# Engineering a minibinder against a STAS domain protein

The binder covers a mostly helical surface of a STAS domain-containing protein from Endozoicomonas, where hydrophobic side chains lie among serines and a few charged residues.

Target sequence: MVLVFDRLGENGVGSKETISGLFIKGFQESAIMQLERLAPGHFSLNGIVNFDNAVEVESEGRKLLEKDISPDGVLKVSLGNLLKGDSSTLSVCLSWIRLAQDKGGHLCLSDMPEELAALAKVCGIAPILQENSCS

Starting minibinder, 67 residues: SRARELLRRIRRRAGIIEEDFEPQLRFLRFLVRAGKEEFARFFLRALFGGSISEEEIEELIRLLRED

Predicted starting complex, target first:
């Protein structure tokens, strides 16, 4: 994610809605939300999550998930479109599980890659993730 | 060790069962020794939430450096 930000900030002083559109098309992809809302209460965690972006991924996903949390409701997050993950991905998932619990709801995970499930054992959180599996 | 005792105390307060203690301690020690202390903080906050204070997070990290 080497972002070459050219002189857009200086040139983009209010006169360039096209630049805003181009930023959304060209550079927003490097800053896009990894968590995608597919339907009410249904989400997909996409792409690559690692130590470099995990804090941002958690923060942006939190804002999105909070809109759908309700007492006694269940949010579903699919990991089937996750291209790469590491132990930072697990911490993001834990944080979202706790977020839902703190608001009286539940969050479950589906389609967890085998490699990530093995990492959960190494990190000492496999039972927590199993208890919060959708399947 | 003092890190072990502190982690055990926090886990009991949070209601976490003993079977995951050694993996969690080992993972936290790894993170601190690998220079990933910010991620160790992130992990502790995610795992324990309000059951761990910021002061306890810093103390646990300090003790893990000493281990």
């Amino acid at each position: 994610m080497v972002l070459v930000f050219d002189r857009l900030g200086e040139n983009g002083v209010g006169s360039k809605e096209t630049i805003s559109g181009l930023f959304i098309k060209g550079f927003q992809e490097s800053a896009i939300m990894q968590l995608e809302r597919l339907a009410p209460g249904h989400f997909s965690l996409n792409g690559i999550v690692n130590f470099d972006n995990a804090v941002e991924v958690e923060s942006e996903g939190r804002k999105l998930l909070e809109k759908d949390i309700s007492p006694d409701g269940v949010l579903k997050v699919s990991l089937g479109n996750l291209l790469k993950g590491d132990s930072s991905t697990l911490s993001v998932c834990l944080s979202w599980i706790r977020l839902a619990q703190d608001k009286g709801g539940h969050l479950c995970l589906s389609d967890m890659p085998e490699e990530l499930a093995a990492l959960a054992k190494v990190c000492g959180i496999a039972p927590i993730l199993q208890e919060n599996s959708c399947s | 060790s003092r890190a072990r005792e502190l982690l055990r105390r926090i886990r009991r307060r949070a209601g976490i069962i003993e079977e995951d203690f050694e993996p969690q301690l080992r993972f936290l020690r790894f993170l601190v020794r690998a220079g990933k202390e910010e991620f160790a903080r992130f992990f502790l906050r995610a795992l324990f939430g309000g059951s761990i204070s910021e002061e306890e997070i810093e103390e646990l990290i300090r003790l893990l450096r000493e281990d």

Initially, binder helix 3 sets F39, F42, F43 and A46 against a region that includes target F51, S91, V92, L94 and I125, while the backbones of binder A46 and L47 hydrogen-bond to target R98. Binder D20, Q24 and F27 meet the target around C123, G124 and P127.

All structures and changes in binding described here are a computational model's predictions, not measurements. Each step mutates the best design so far, called the template.

1. F42V ranks worse than the template. On binder helix 3, F42 rests against target E58, S91 and V92, and with valine the binder can no longer be placed reliably. The short, branched side chain probably cannot span the surface that the ring covers, so F42 stays.

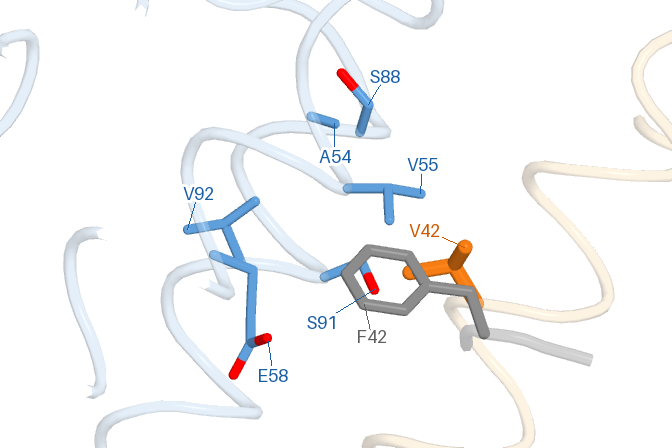
F42V near target A54, V55, E58, S88, S91 and V92, with the old side chain gray, the new one orange and target residues blue. Only one of the repeated predictions is pictured each time, with dashes for its possible hydrogen bonds; the description keeps to bonds found in a majority of the models.

2. L63F is predicted to be neutral. Neither leucine nor phenylalanine makes a lasting target contact from this position on binder helix 4, so the larger ring appears to have nothing to engage. The template is unchanged.

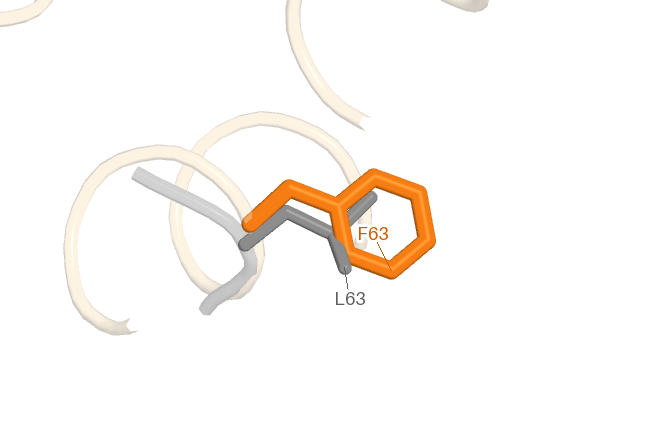
L63F, with no target residue close enough to draw.

3. With F39Q+F42S+F43T, the modelled interface deteriorates sharply. These helix 3 rings cover target F51, S87, S88, S91, V92 and I125, among others, and their polar replacements leave the binding geometry uncertain. Losing so much hydrophobic surface is a likely cause, but no single mutation can be blamed. All are discarded.

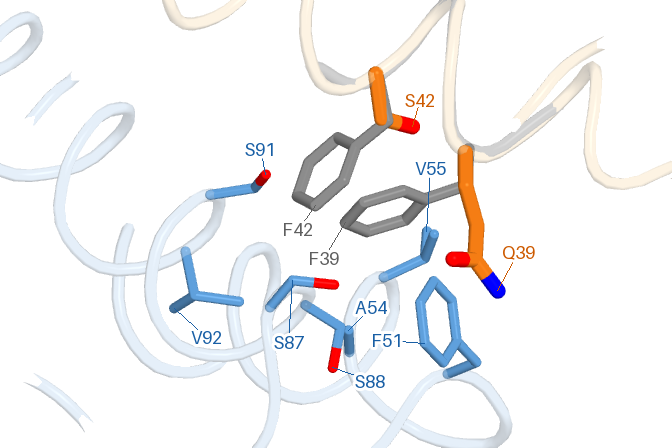
F39Q and F42S laid onto the earlier pose, near target F51, S87, S88, S91 and V92.

4. L25Y ranks about level with the template and is not kept. Although binder helix 2 reaches the target, neither residue at position 25 makes a consistent contact. Belonging to an interface helix does not put a side chain in the interface.

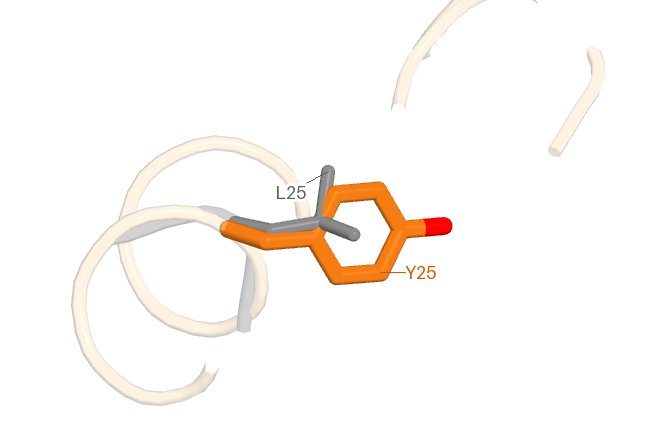
L25Y, with no target residue within drawing distance.

5. F27W is predicted to diminish binding. On binder helix 2, F27 fits against target S87 and C123, whereas the tryptophan variant has no dependable placement. The larger indole may be too bulky for this space, and phenylalanine is retained.

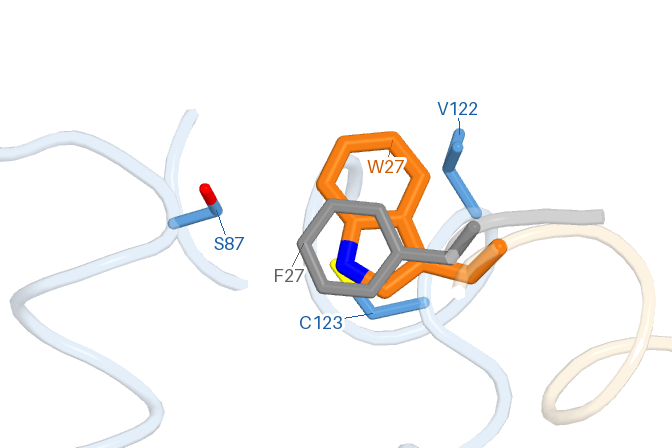
F27W beside target S87, V122 and C123.

6. P23K+Q24T ranks worse and is dropped. On binder helix 2, P23 only grazes target K121 through G124, while Q24 hydrogen-bonds to the backbone of target G124. Shortening the glutamine may sacrifice that bond, but the variant's position is uncertain and the two effects cannot be separated.

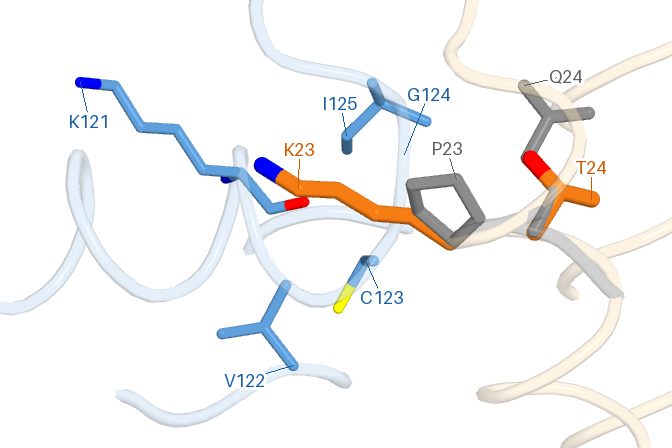
P23K+Q24T laid onto the earlier pose, beside target K121 through I125.

7. G49W is predicted to be deleterious. This binder loop glycine lies just within reach of target R98, and tryptophan leaves the complex poorly defined. The ring might crowd the target, or the loop might need backbone angles that glycine adopts most easily. G49 stays.

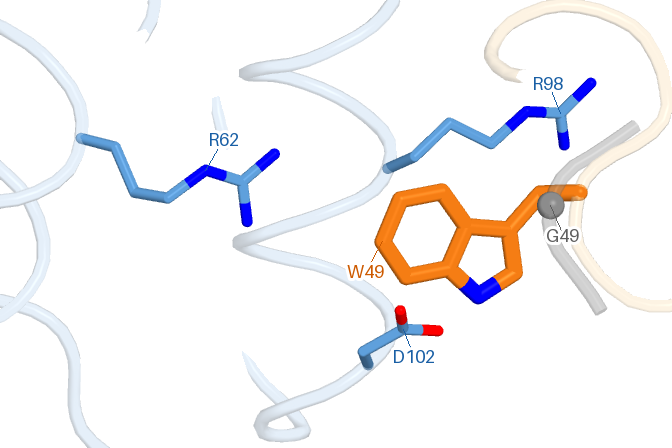
G49W near target R62, R98 and D102.

8. P23K+F30S ranks better and becomes the template. On binder helix 2, K23 turns proline's glancing touch into a steady contact with target G124. S30 meets target M1 and hydrogen-bonds to its backbone, where F30 had no regular partner. Binder K36 also gains target V2, while binder F39 loses target S87 and S91. Either mutation could carry the benefit, and the contrast with step 6 shows that a pair's result need not describe each member.

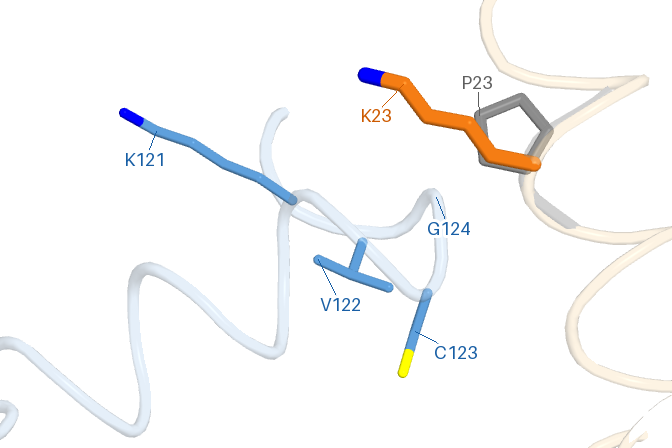
P23K beside target K121, V122, C123 and G124.

9. F39N is predicted to boost binding greatly and is carried forward. On binder helix 3, the ring contacts target F51 and S88, whereas asparagine keeps only F51. Binder D20 and K36 also lose target P127 and V2, respectively. These losses do not explain the gain, although a smaller, polar residue may be easier to accommodate beside the target's serines.

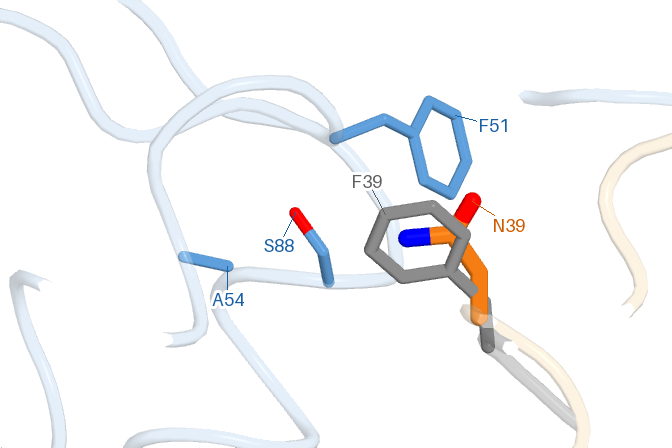
F39N near target F51, A54 and S88.

10. With Q24F, the modelled interface deteriorates. The new helix 2 ring reaches target I125, and binder L47 gains target L94. However, phenylalanine cannot reproduce glutamine's hydrogen bond to the target G124 backbone, and binder D20 and K23 also lose G124. The added hydrophobic contact apparently fails to compensate, so Q24 stays.

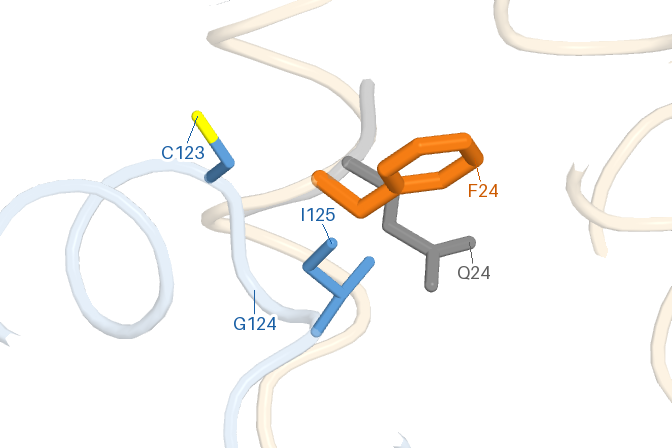
Q24F beside target C123, G124 and I125.

11. K23S ranks far worse. Binder K23 lies against target G124, and with serine no trustworthy arrangement of the complex emerges. Glycine leaves the target backbone exposed, and lysine's long chain may cover it in a way that serine cannot. This isolated mutation supports keeping K23.

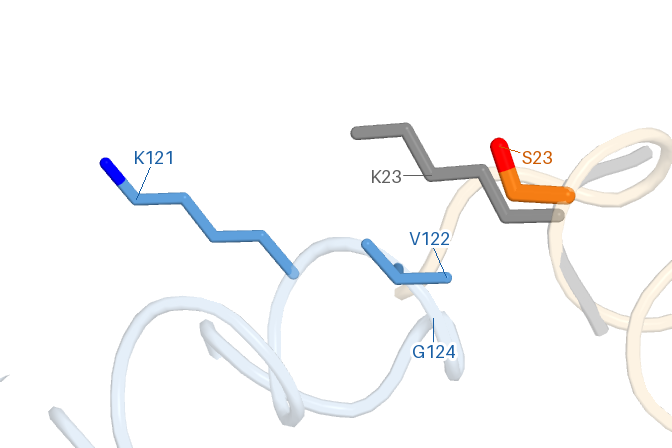
K23S laid onto the earlier pose, near target K121, V122 and G124.

12. A34S+F42M is predicted to be strongly deleterious and is discarded. On binder helix 2, position 34 exchanges a faint contact with target V2 for one with V55. F42 sits against target A54, E58, S91 and V92, but M42 merely brushes S91, L94, S95 and R98. The binder shifts, and its A46 loses target S91. Flexible methionine may seat helix 3 less well than a rigid ring, though A34S could contribute.

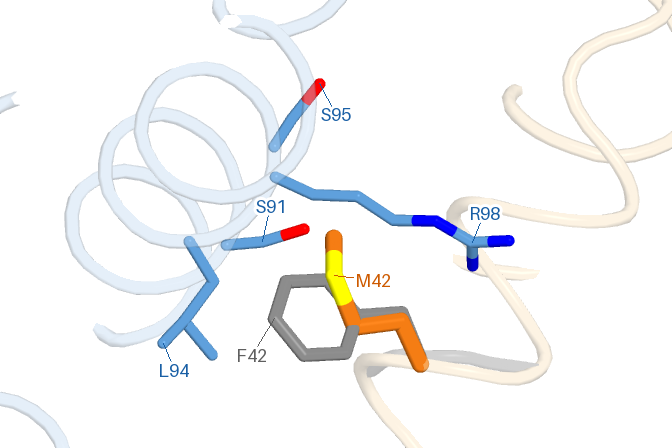
F42M with the old binder laid onto the new pose, near target S91, L94, S95 and R98.

13. D20Q+F42L+F43N ranks far worse, leaving the template unchanged. Binder loop residue D20 touches target G124, F42 covers the patch around target V92, and F43 meets target L94 and I125. The variant cannot be positioned with confidence. Removing both helix 3 rings is a plausible cause, as in step 3, though this combination isolates neither.

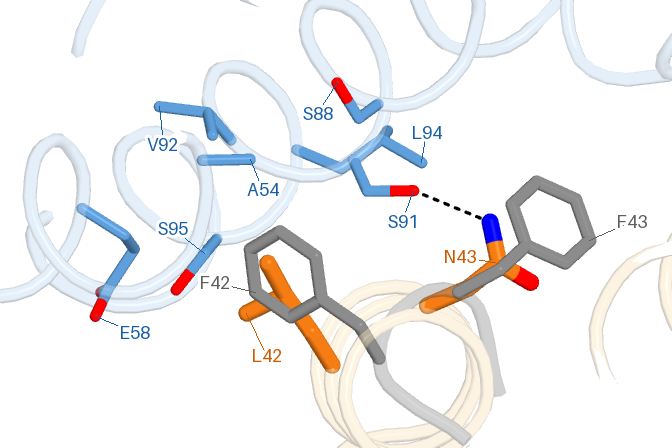
F42L and F43N near target A54, E58, S91, V92 and L94.

14. With I16F, the modelled interface improves, and the mutation joins the template. Isoleucine in this binder loop has no stable target partner, but phenylalanine reaches target I128. Binder D20 also regains target P127, and binder L47 meets target L94. The longer hydrophobic side chain seems to extend the interface onto an unused nonpolar patch.

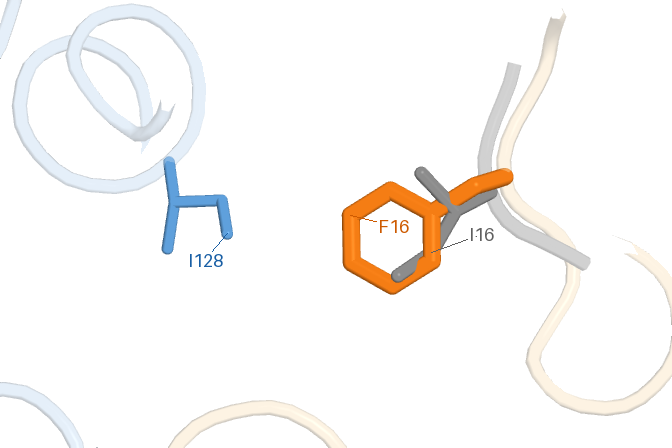
I16F beside target I128.

15. D20Q+R33K+N39R is predicted to diminish binding severely and is dropped. In the template, D20 contacts target G124 and P127, N39 contacts target F51, and R33 on helix 2 has no steady target partner. The variant's placement is unresolved. A bulky, positive arginine may suit position 39 poorly, but its effect is not tested alone.

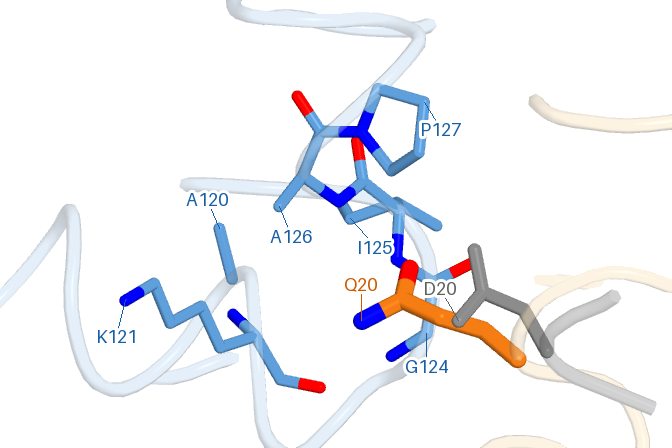
D20Q laid onto the earlier pose, near target K121, G124, I125 and P127.

16. D20Q alone is predicted to be neutral and is not adopted. Glutamine preserves the loop's contacts with target G124 and P127, so the negative charge appears dispensable. Binder S30's hydrogen bond to target M1 reappears without evident benefit. This result points to the accompanying mutations as the likelier causes of the losses in steps 13 and 15.

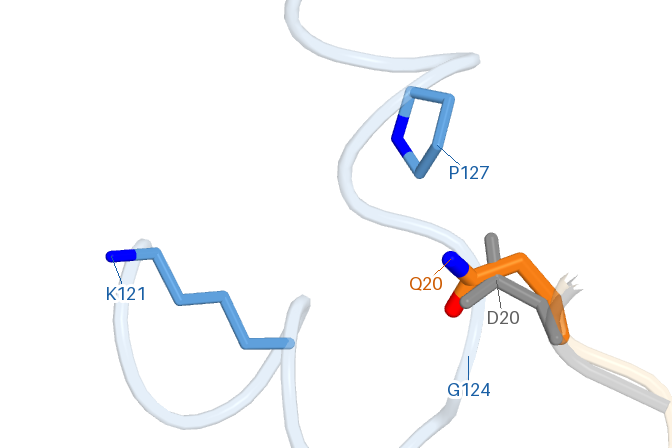
D20Q beside target K121, G124 and P127.

17. K23L+L31M ranks worse, and neither helix 2 mutation is kept. Leucine at 23 still contacts target G124, while methionine at 31 only skims target F51, which L31 meets firmly. The cost could come from looser packing there, from losing lysine's charged tip, or from both.

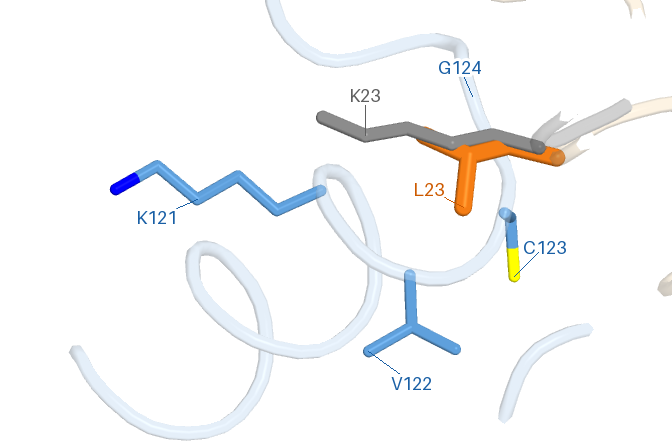
K23L beside target K121, V122, C123 and G124.

18. D20Q+Q24T+N39E is predicted to be beneficial and becomes the template. Binder Q20 keeps target G124 and P127, while T24 hydrogen-bonds to the backbone of target C123 instead of G124. Binder E39 retains target F51, although binder K36 loses it. Threonine's hydroxyl thus offers another way to hold the target backbone, but no mutation earns the credit alone. Q24T also belongs to the unfavorable pair in step 6, so its value may depend on its neighbors.

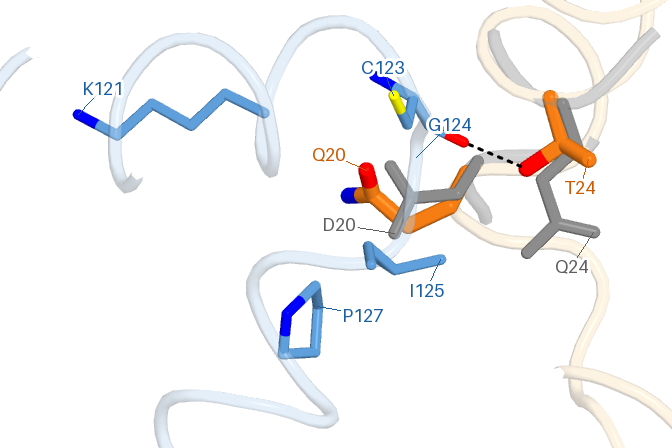
D20Q and Q24T near target K121, C123, G124, I125 and P127.

The best design overall carries I16F+D20Q+P23K+Q24T+F30S+F39E. It ranks far better than the starting design, and its interface is predicted with confidence.

Final sequence: SRARELLRRIRRRAGFIEEQFEKTLRFLRSLVRAGKEEEARFFLRALFGGSISEEEIEELIRLLRED

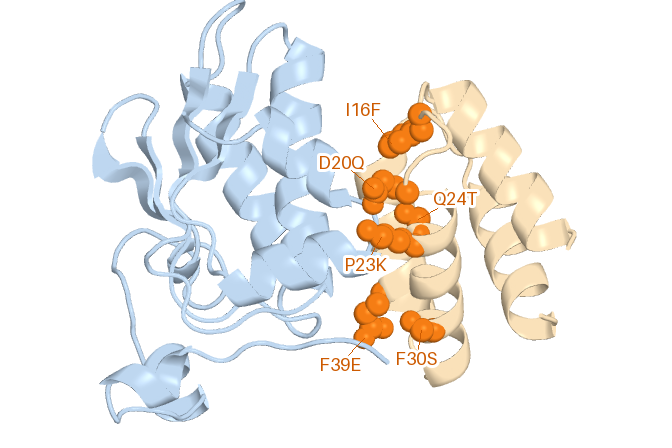
The final complex, with the target pale blue, the binder pale orange and side chains that differ from the start as orange spheres.

Against this target, the predictions favor an aromatic core. Binder F42 covers target F51, A54, V55, S88, S91 and V92, binder F43 meets target C123 and I125, and binder F27 meets target S87 and C123. Binder F16 extends this hydrophobic surface to target I128, while the backbones of binder A46 and L47 hydrogen-bond to target R98.

Around that core, they favor lysine at binder position 23, against target G124, and a side chain at 24 that can hydrogen-bond to the nearby target backbone. Binder position 20 accepts aspartate or glutamine. At binder position 39, beside target F51, asparagine is much preferred to phenylalanine, and glutamate serves in the final combination.

The predictions argue against shrinking binder F42 or K23, placing tryptophan at 27 or 49, or trading the hydrogen bond at 24 for a ring. Aromatic residues at binder positions 25 and 63, which make no lasting target contact, bring no predicted benefit.